Target, a class I SAM-dependent methyltransferase from Bradyrhizobium diazoefficiens: MTCAGKRKRERSWRIEYRAPADARATGLPAGSIDCAVSVETLEHIPKSDIAAIFKELRRIMRPDGLVLMQIDYGDHFKGFDPSISSFNFLTYSEGDWAPFQSRFQYVNRLRHSEYLQLFREAGFELLSDQPDRRPPEQDILRRLAPCFRGFSEEDLFTLGSLIVGRPADLPGSN

Starting binder, a nanobody: QVQLVESGGGLVQAEGSLRLSCLVSGDTFSGYVMGWYRQAPGKQREFVARIRSPDDTKYADSVRGRFTISKDNSKKTLYLQMGSLQPEDTAVYYCRLLYYEDYWGQGTQVTVSS

Folding the sequences together gives this model.
């Protein structure tokens, strides 16, 4: 997660590099950031940490700030074996999937709707959502692991999204 | 914990002016999306105005041009400057903010006599 903002006594844009850093606890002042950008990063982070990151992002975000997120929902093993579906990993139970994960090669299987729910729960609303929806794959549906059976076909077969959001508005203000 | 305390309500004659204040406890004031709502007797609570920044404000049609919302981050205070007041503006005025959760003040009474 990349964050940028203005310094208190300057009116120009500045970029400060910080590494190593923890996006769950940035140390930045509340309401200090104008814009945050995340590109193909969140799919490598456990769900509970994503929730914590979104809450920290809300804390540091100005009320008129923007968040841009580009997220990949596909099976990364397709890069090694092009013959499998981009959704092949939806056929593994949690127990069968666990051996594929490590700290250095972690990929979650969160669906688009789950990211949106975490984002809203952290106090954001959507300005734009551009999901890459793909046709349903009957072989994947037939072999779908039980943990994914509660998701719609549209959600299951979303390969990625570009999401633009901001701090949620007050109800009735439109 | 976030607490909102309204003040500045009272009795004013029609065409008069009043300024409401909402003092906010908490460390994150500059990050809040904040606004004012009001509830007249026997009516549902309705939106009045909200502010994200000095250049990003919204008003209900019934108050546009007469009311001005502002905030002062250094004083942790939200304001509502009410001008050209009419008897139909009589209500309890509530400060509201939305962050992770929804917070309301206890309200301050505004009464506009004819």
């Amino acid at each position: 997660m990349t964050c940028a903002g203005k310094r208190k006594r300057e009116r120009s844009w500045r970029i400060e590099y910080r590494a190593p850093a923890d996006a769950r606890a940035t140390g930045l002042p509340a309401g200090s950031i104008d814009c945050a950008v995340s590109v193909e990063t969140l799919e490598h982070i456990p769900k509970s940490d994503i929730a914590a990151i979104f809450k920290e992002l809300r804390r540091i975000m100005r009320p008129d700030g923007l968040v841009l997120m580009q997220i990949d929902y596909g099976d990364h093993f397709k890069g090694f074996d092009p013959s499998i579906s981009s959704f092949n990993f939806l056929t593994y139970s949690e127990g069968d999937w666990a051996p594929f994960q490590s700290r250095f090669q972690y990929v979650n299987r969160l669906r688009h709707s789950e990211y949106l729910q975490l984002f809203r729960e952290a106090g954001f609303e959507l300005l734009s959502d551009q999901p890459d929806r793909r046709p349903p794959e009957q072989d994947i549906l037939r072999r779908l692991a039980p943990c994914f059976r509660g998701f719609s076909e549209e959600d299951l077969f979303t390969l990625g999204s570009l999401i633009v959001g901001r701090p949620a508005d007050l109800p009735g203000s439109n | 914990q976030v607490q909102l305390v309204e003040s500045g309500g009272g009795l004013v004659q029609a065409e008069g002016s009043l300024r409401l204040s909402c003092l906010v406890s908490g460390d994150t004031f500059s990050g809040y999306v904040m606004g004012w709502y009001r509830q007249a007797p026997g009516k549902q609570r309705e939106f009045v105005a909200r502010i994200r920044s000095p250049d990003d404000t919204k008003y209900a049609d019934s108050v546009r041009g007469r009311f001005t919302i502002s905030k002062d981050n250094s004083k942790k205070t939200l304001y509502l400057q009410m001008g050209s007041l009419q008897p139909e503006d009589t209500a309890v005025y509530y400060c509201r903010l939305l962050y992770y959760e929804d917070y309301w003040g206890q309200g301050t009474q505004v009464t506009v006599s004819s």

The site on the target combines helical residues around Arg58, loops carrying Ala30 and Pro63, strand residues Glu125 and Arg166, and the tail from Ala168 to Ser173. Numbering is sequential along each chain, with no antibody scheme. All structures and outcomes here are computed, and none has been checked by experiment. Each mutant is compared with the working design, the best so far.

## Mutant 1

Q: Binder Val33 rests on target Pro63, and Ser53 hydrogen-bonds to target Asp64. Binder Tyr100 lies against target Lys55, Arg58 and Ala122, hydrogen-bonding to the Lys55 backbone. What do V33R, S53K and Y100W do?

A: The mutant ranks far lower, with no reliable pose. All three side chains grow, so crowding is plausible.

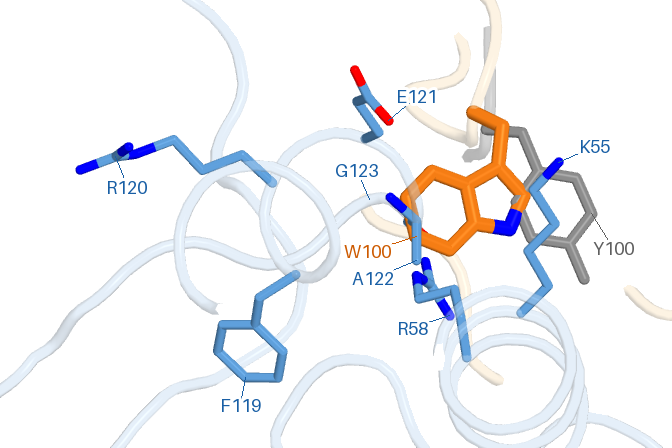
Y100W near target Lys55, Arg58 and Ala122, overlaid on the earlier pose (old side chain gray, new orange, target blue). These views use one predicted model apiece and draw its polar contacts as dashes; the text goes by what most predictions agree on, which may be fewer bonds.

## Mutant 2

Q: Binder Arg52 forms salt bridges with target Glu125 and Asp169 and hydrogen-bonds to the backbone at Pro63 and Pro167. Binder Leu98 contacts target Ala168. How do R52Q, L98Y and Y100W fare?

A: Computed binding goes down sharply, and placement becomes uncertain. Neutral glutamine cannot form those salt bridges, one likely cost.

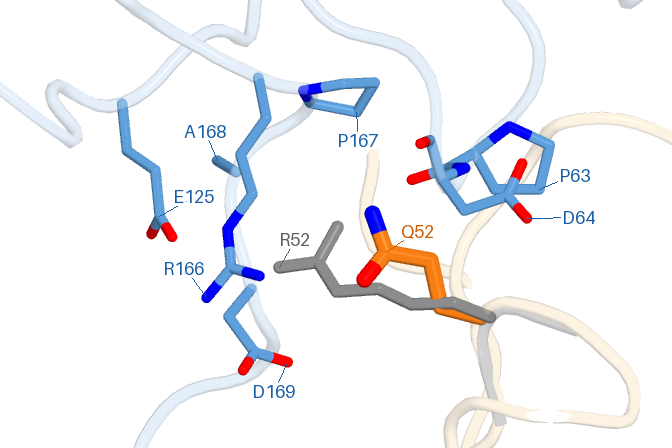
R52Q near target Glu125 and Asp169, overlaid on the earlier pose.

## Mutant 3

Q: Binder Gly31 hydrogen-bonds through its backbone to target Arg58, while Gly35 grazes target Leu170. What follows from G31M, G35F and R52F?

A: Predicted affinity decreases steeply, without a dependable pose. Phenylalanine lacks arginine's charge and hydrogen-bond donors, and the glycine sites may have little spare room.

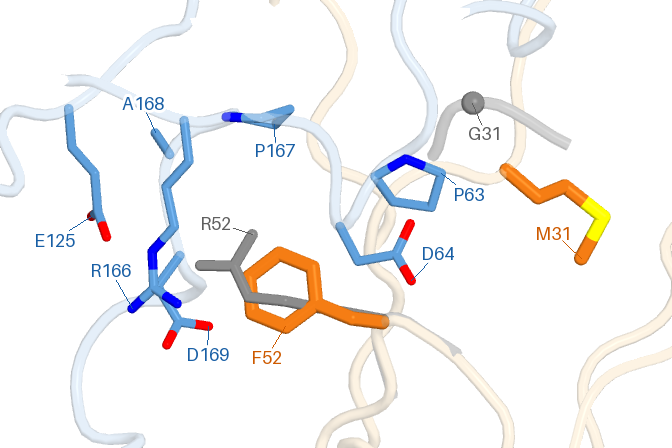
R52F and G31M overlaid on the earlier pose, with target Pro63, Glu125 and Asp169.

## Mutant 4

Q: Binder Tyr99 leans on target Arg58. What happens when Y99Q accompanies V33Y and R52L?

A: The mutant comes out far behind in the prediction and has no settled pose. Leucine cannot reproduce Arg52's polar network, though the other substitutions may contribute.

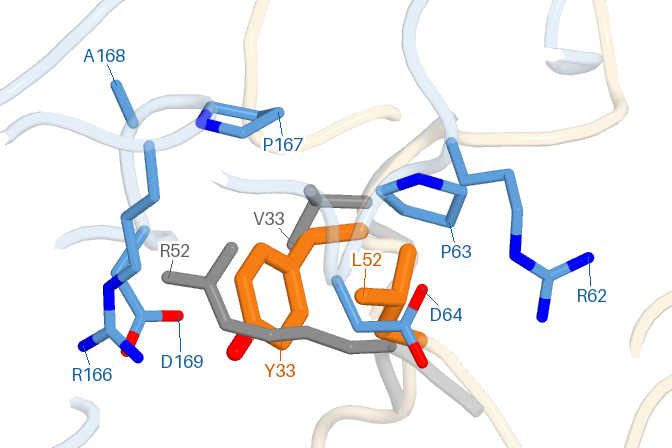
R52L and V33Y near target Pro63 and Asp169, overlaid on the earlier pose.

## Mutant 5

Q: Binder Arg50 forms a salt bridge with target Asp169 and contacts Leu170. Binder Asp27 brushes target Ala30, and Asp56 brushes target Asp64 and Arg166. What about D27F, R50K and D56T?

A: The ranking drops a long way, and no trustworthy complex emerges. Lysine keeps the charge, so either arginine's shape matters or the aspartate substitutions are costly.

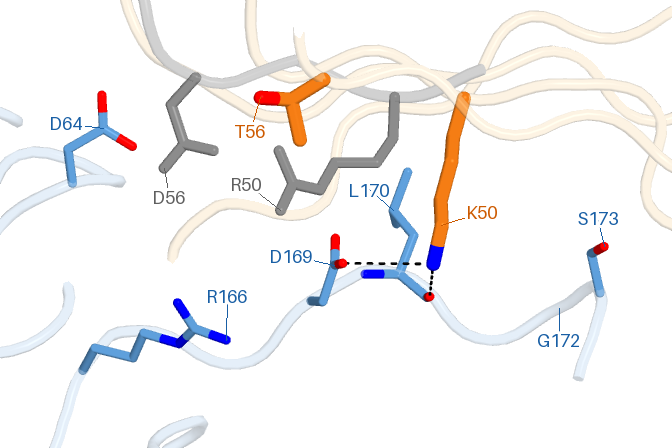
R50K and D56T with target Asp64, Arg166 and Asp169.

## Mutant 6

Q: Binder Ser30 hydrogen-bonds to the backbone of target Ala30. How does S30R fare alongside R50N?

A: Computed binding falls heavily, leaving the pose in doubt. Asparagine gives up the salt bridge to Asp169, and arginine may be too long for serine's place.

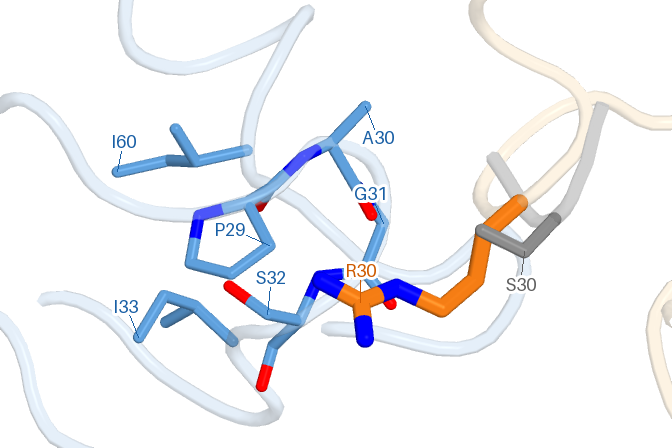
S30R near target Pro29, Ala30 and Gly31, overlaid on the earlier pose.

## Mutant 7

Q: Binder Leu97 only skims target Leu170, while Tyr100 sits against the Lys55 helix. What do L97M and Y100R do?

A: The mutant ranks lower. Met97 makes no lasting target contact and Arg100 merely grazes Lys55, although binder Tyr99 gains a hydrogen bond to the target Arg59 backbone. This positively charged helix probably disfavors another positive charge.

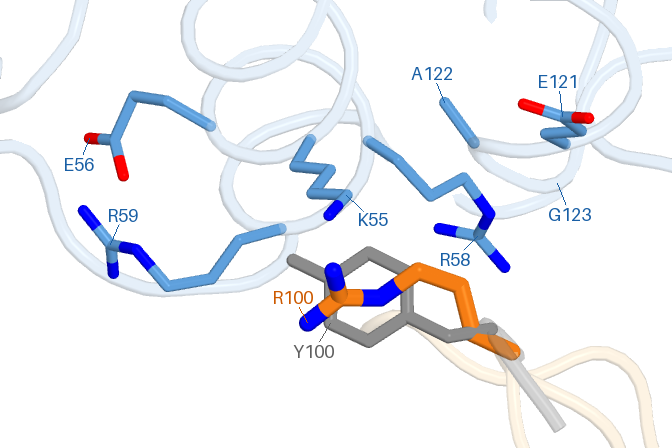
Y100R near target Lys55, Arg58 and Arg59.

## Mutant 8

Q: Binder Gly31 and Tyr99 both meet target Arg58, and Ser53 bonds to target Asp64. What comes of G31L, S53T and Y99T?

A: Predicted affinity decreases greatly. Leu31 and Thr53 lose their predecessors' hydrogen bonds, Thr99 hardly reaches Arg58, and binder Arg52 stops packing against target Asp169. Added bulk at 31 and 53 may disturb the fit.

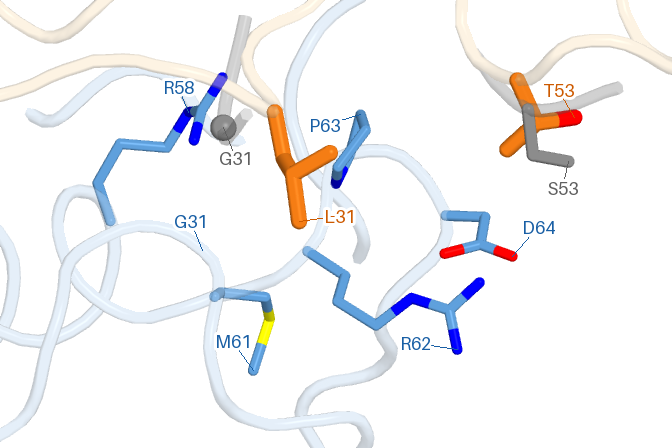
G31L and S53T with target Arg58, Pro63 and Asp64.

## Mutant 9

Q: Binder Thr28 sits against target Ala30, and Tyr100 hydrogen-bonds to the target Lys55 backbone. How do T28S and Y100Q compare?

A: They come out ahead in the prediction, and this mutant becomes the working design. Ser28 touches the target only lightly. Gln100 keeps the hydrogen bond and contacts with Lys55 and Ala122, so a neutral polar side chain seems sufficient. The contacts do not explain the gain itself.

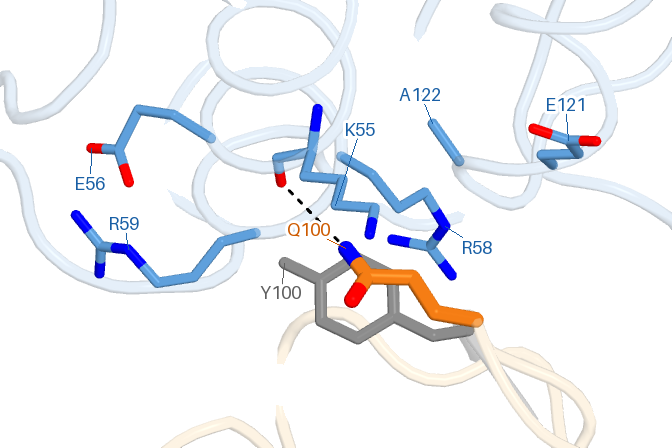
Y100Q beside target Lys55, Arg58 and Ala122.

## Mutant 10

Q: Binder Asp27 skims target Ala30, and Gln100 now holds the bond to target Lys55. What do D27W and Q100W bring?

A: The mutant ranks much lower and cannot be placed reliably. Tryptophan may fit poorly at 100, as mutants 1 and 2 also suggest, but it is never tested alone.

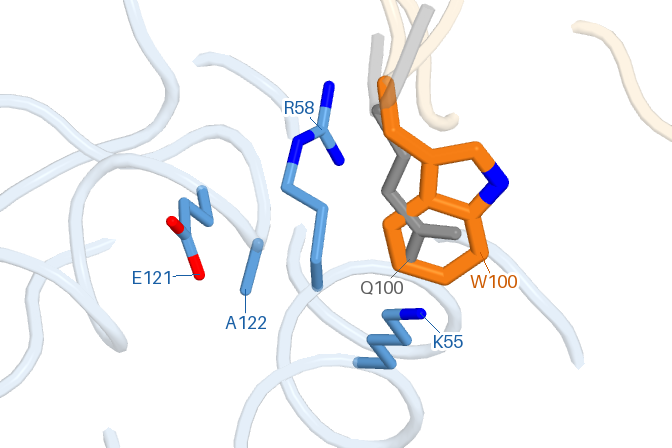
Q100W near target Lys55, Arg58 and Ala122.

## Mutant 11

Q: Binder Val33 contacts target Pro63, while Asp27 and Asp56 lie at the interface's edge. What is the effect of D27N, V33F and D56T?

A: Computed binding goes far down, with no convincing pose. A ring may overfill valine's space, though the loss of two negative charges could also matter.

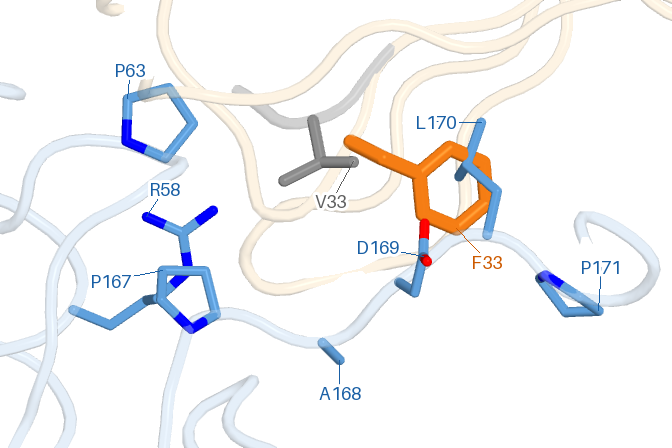
V33F near target Pro63 and Ala168, overlaid on the earlier pose.

## Mutant 12

Q: Binder Gly31 bonds to target Arg58, and Gly35 lies near target Leu170. Where do G31Q and G35D lead?

A: They come out well behind in the prediction, with the pose unresolved. Glutamine may be too large at 31, like methionine and leucine, and position 35 may have no room for aspartate.

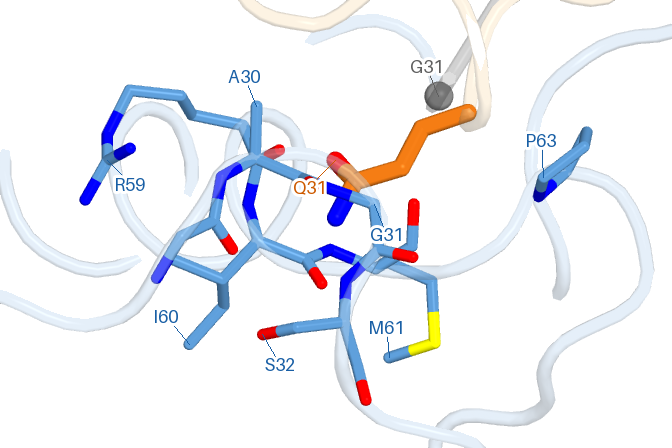
G31Q near target Ala30, Arg59 and Pro63, overlaid on the earlier pose.

## Mutant 13

Q: Binder Ser28 brushes target Ala30 and Arg59, and Ser53 hydrogen-bonds to target Asp64. What do S28V and S53D change?

A: Predicted affinity decreases markedly. Val28 packs against Ala30, but Asp53 replaces the hydrogen bond with a likely repulsion between negative charges. Binder Arg52 and Gln100 also lose packing with target Asp64 and Ala122, respectively.

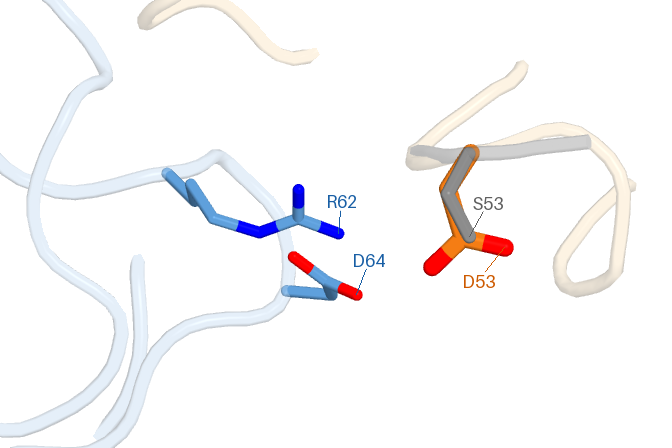
S53D beside target Arg62 and Asp64.

## Mutant 14

Q: Binder Arg96 rests on target Pro171, Val33 on Pro63, and Asp27 lies near target Ala30. How do D27E, V33L and R96K perform?

A: The mutant ranks far lower and lacks a credible pose. Each substitution preserves its chemical class, which suggests that shape matters at one or more of these positions.

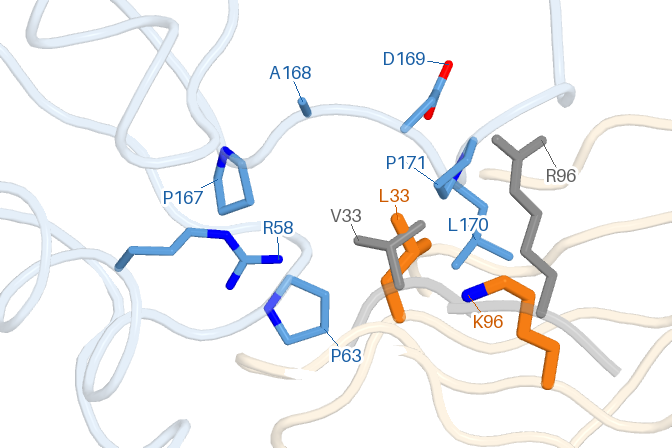
V33L and R96K with target Pro63, Leu170 and Pro171.

## Mutant 15

Q: Binder Gly31 and Tyr99 contact target Arg58, and Leu97 grazes target Leu170. What results from G31A, L97F and Y99S?

A: Computed binding goes up, making this the working design. Ala31 keeps the backbone bond to Arg58 and adds packing against target Ala30, so a methyl group apparently fits. Phe97 and Ser99 touch little or nothing, but binder Leu98 gains a backbone hydrogen bond to Arg58 and contact with Leu170. CDR3 may settle differently, although no substitution can be credited alone.

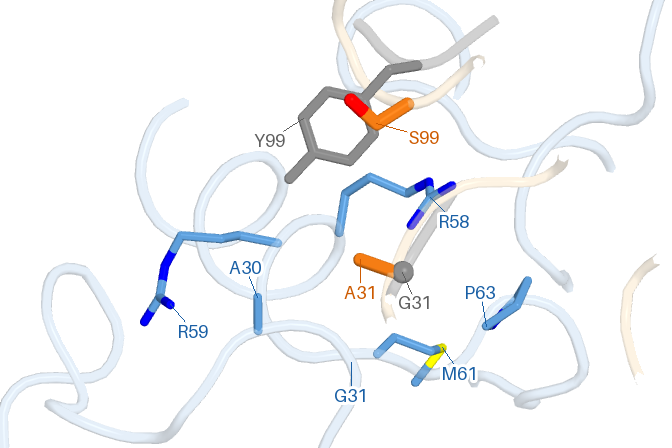
G31A and Y99S with target Ala30, Arg58 and Arg59.

## Mutant 16

Q: Binder Ser28 skims target Ala30, Tyr32 skims target Arg58 and Pro63, and Val33 sits on Pro63. What do S28L, Y32D and V33M do?

A: The mutant comes out far behind in the prediction, with no dependable placement. Another larger residue at 33 points to crowding, though losing Tyr32 could also unsettle CDR1.

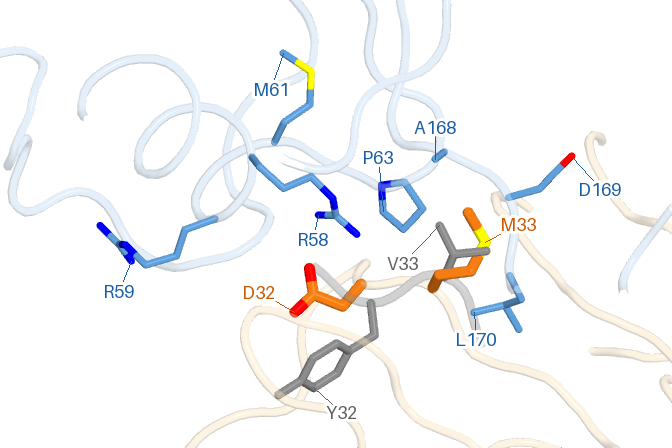
V33M and Y32D with target Arg58 and Pro63.

## Mutant 17

Q: Binder Arg52 bridges target Glu125 and Asp169, Arg96 contacts target Leu170 and Pro171, and Gln100 bonds to target Lys55. How do R52N, R96Y and Q100D fare?

A: Predicted affinity decreases sharply, and the pose is uncertain. Asparagine lacks arginine's reach and charge, a likely cause among several.

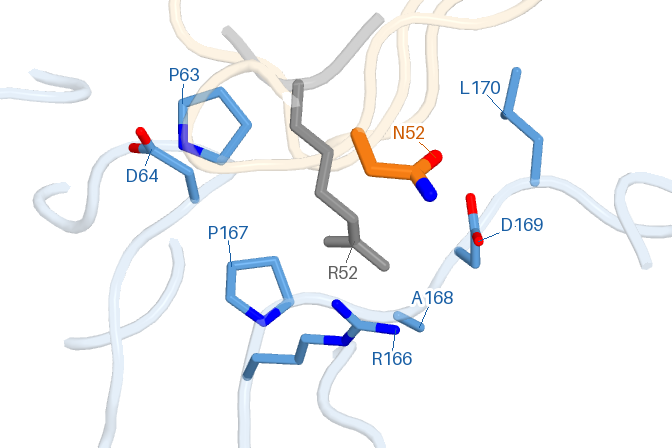
R52N near target Pro63, Arg166 and Asp169, overlaid on the earlier pose.

## What the target wants

The best design is mutant 15, which carries T28S, G31A, L97F, Y99S and Y100Q and ranks above the start with a confidently modelled interface.

Its sequence: QVQLVESGGGLVQAEGSLRLSCLVSGDSFSAYVMGWYRQAPGKQREFVARIRSPDDTKYADSVRGRFTISKDNSKKTLYLQMGSLQPEDTAVYYCRFLSQEDYWGQGTQVTVSS

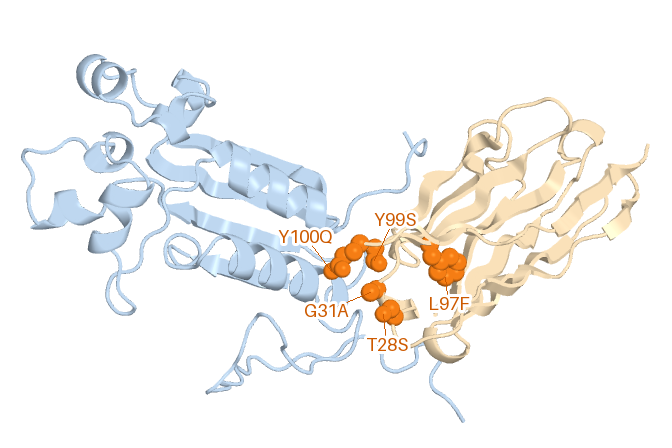
The final complex, with target pale blue, binder pale orange and substituted side chains as orange spheres.

The predictions favor arginine at binder positions 50 and 52. Both pair with target Asp169, as does binder Lys58, and Arg52 also reaches target Glu125 and nearby backbone. Binder Tyr37, Phe47, Arg96 and Leu98 hold the target's tail from Leu170 to Ser173.

Compact side chains are favored near the target's loops: alanine at binder position 31, valine at 33 against target Pro63, and serine at 53 to bond with target Asp64. Along the helix, the backbones of binder Ala31 and Leu98 engage target Arg58, and neutral Gln100 suits the Lys55 backbone.

The predictions argue against replacing Arg50 or Arg52, adding bulk at 33, going beyond alanine at 31, or placing tryptophan at 100. They also disfavor like charges, such as aspartate at 53 or arginine at 100. Because every mutant combines substitutions, these preferences remain inferences.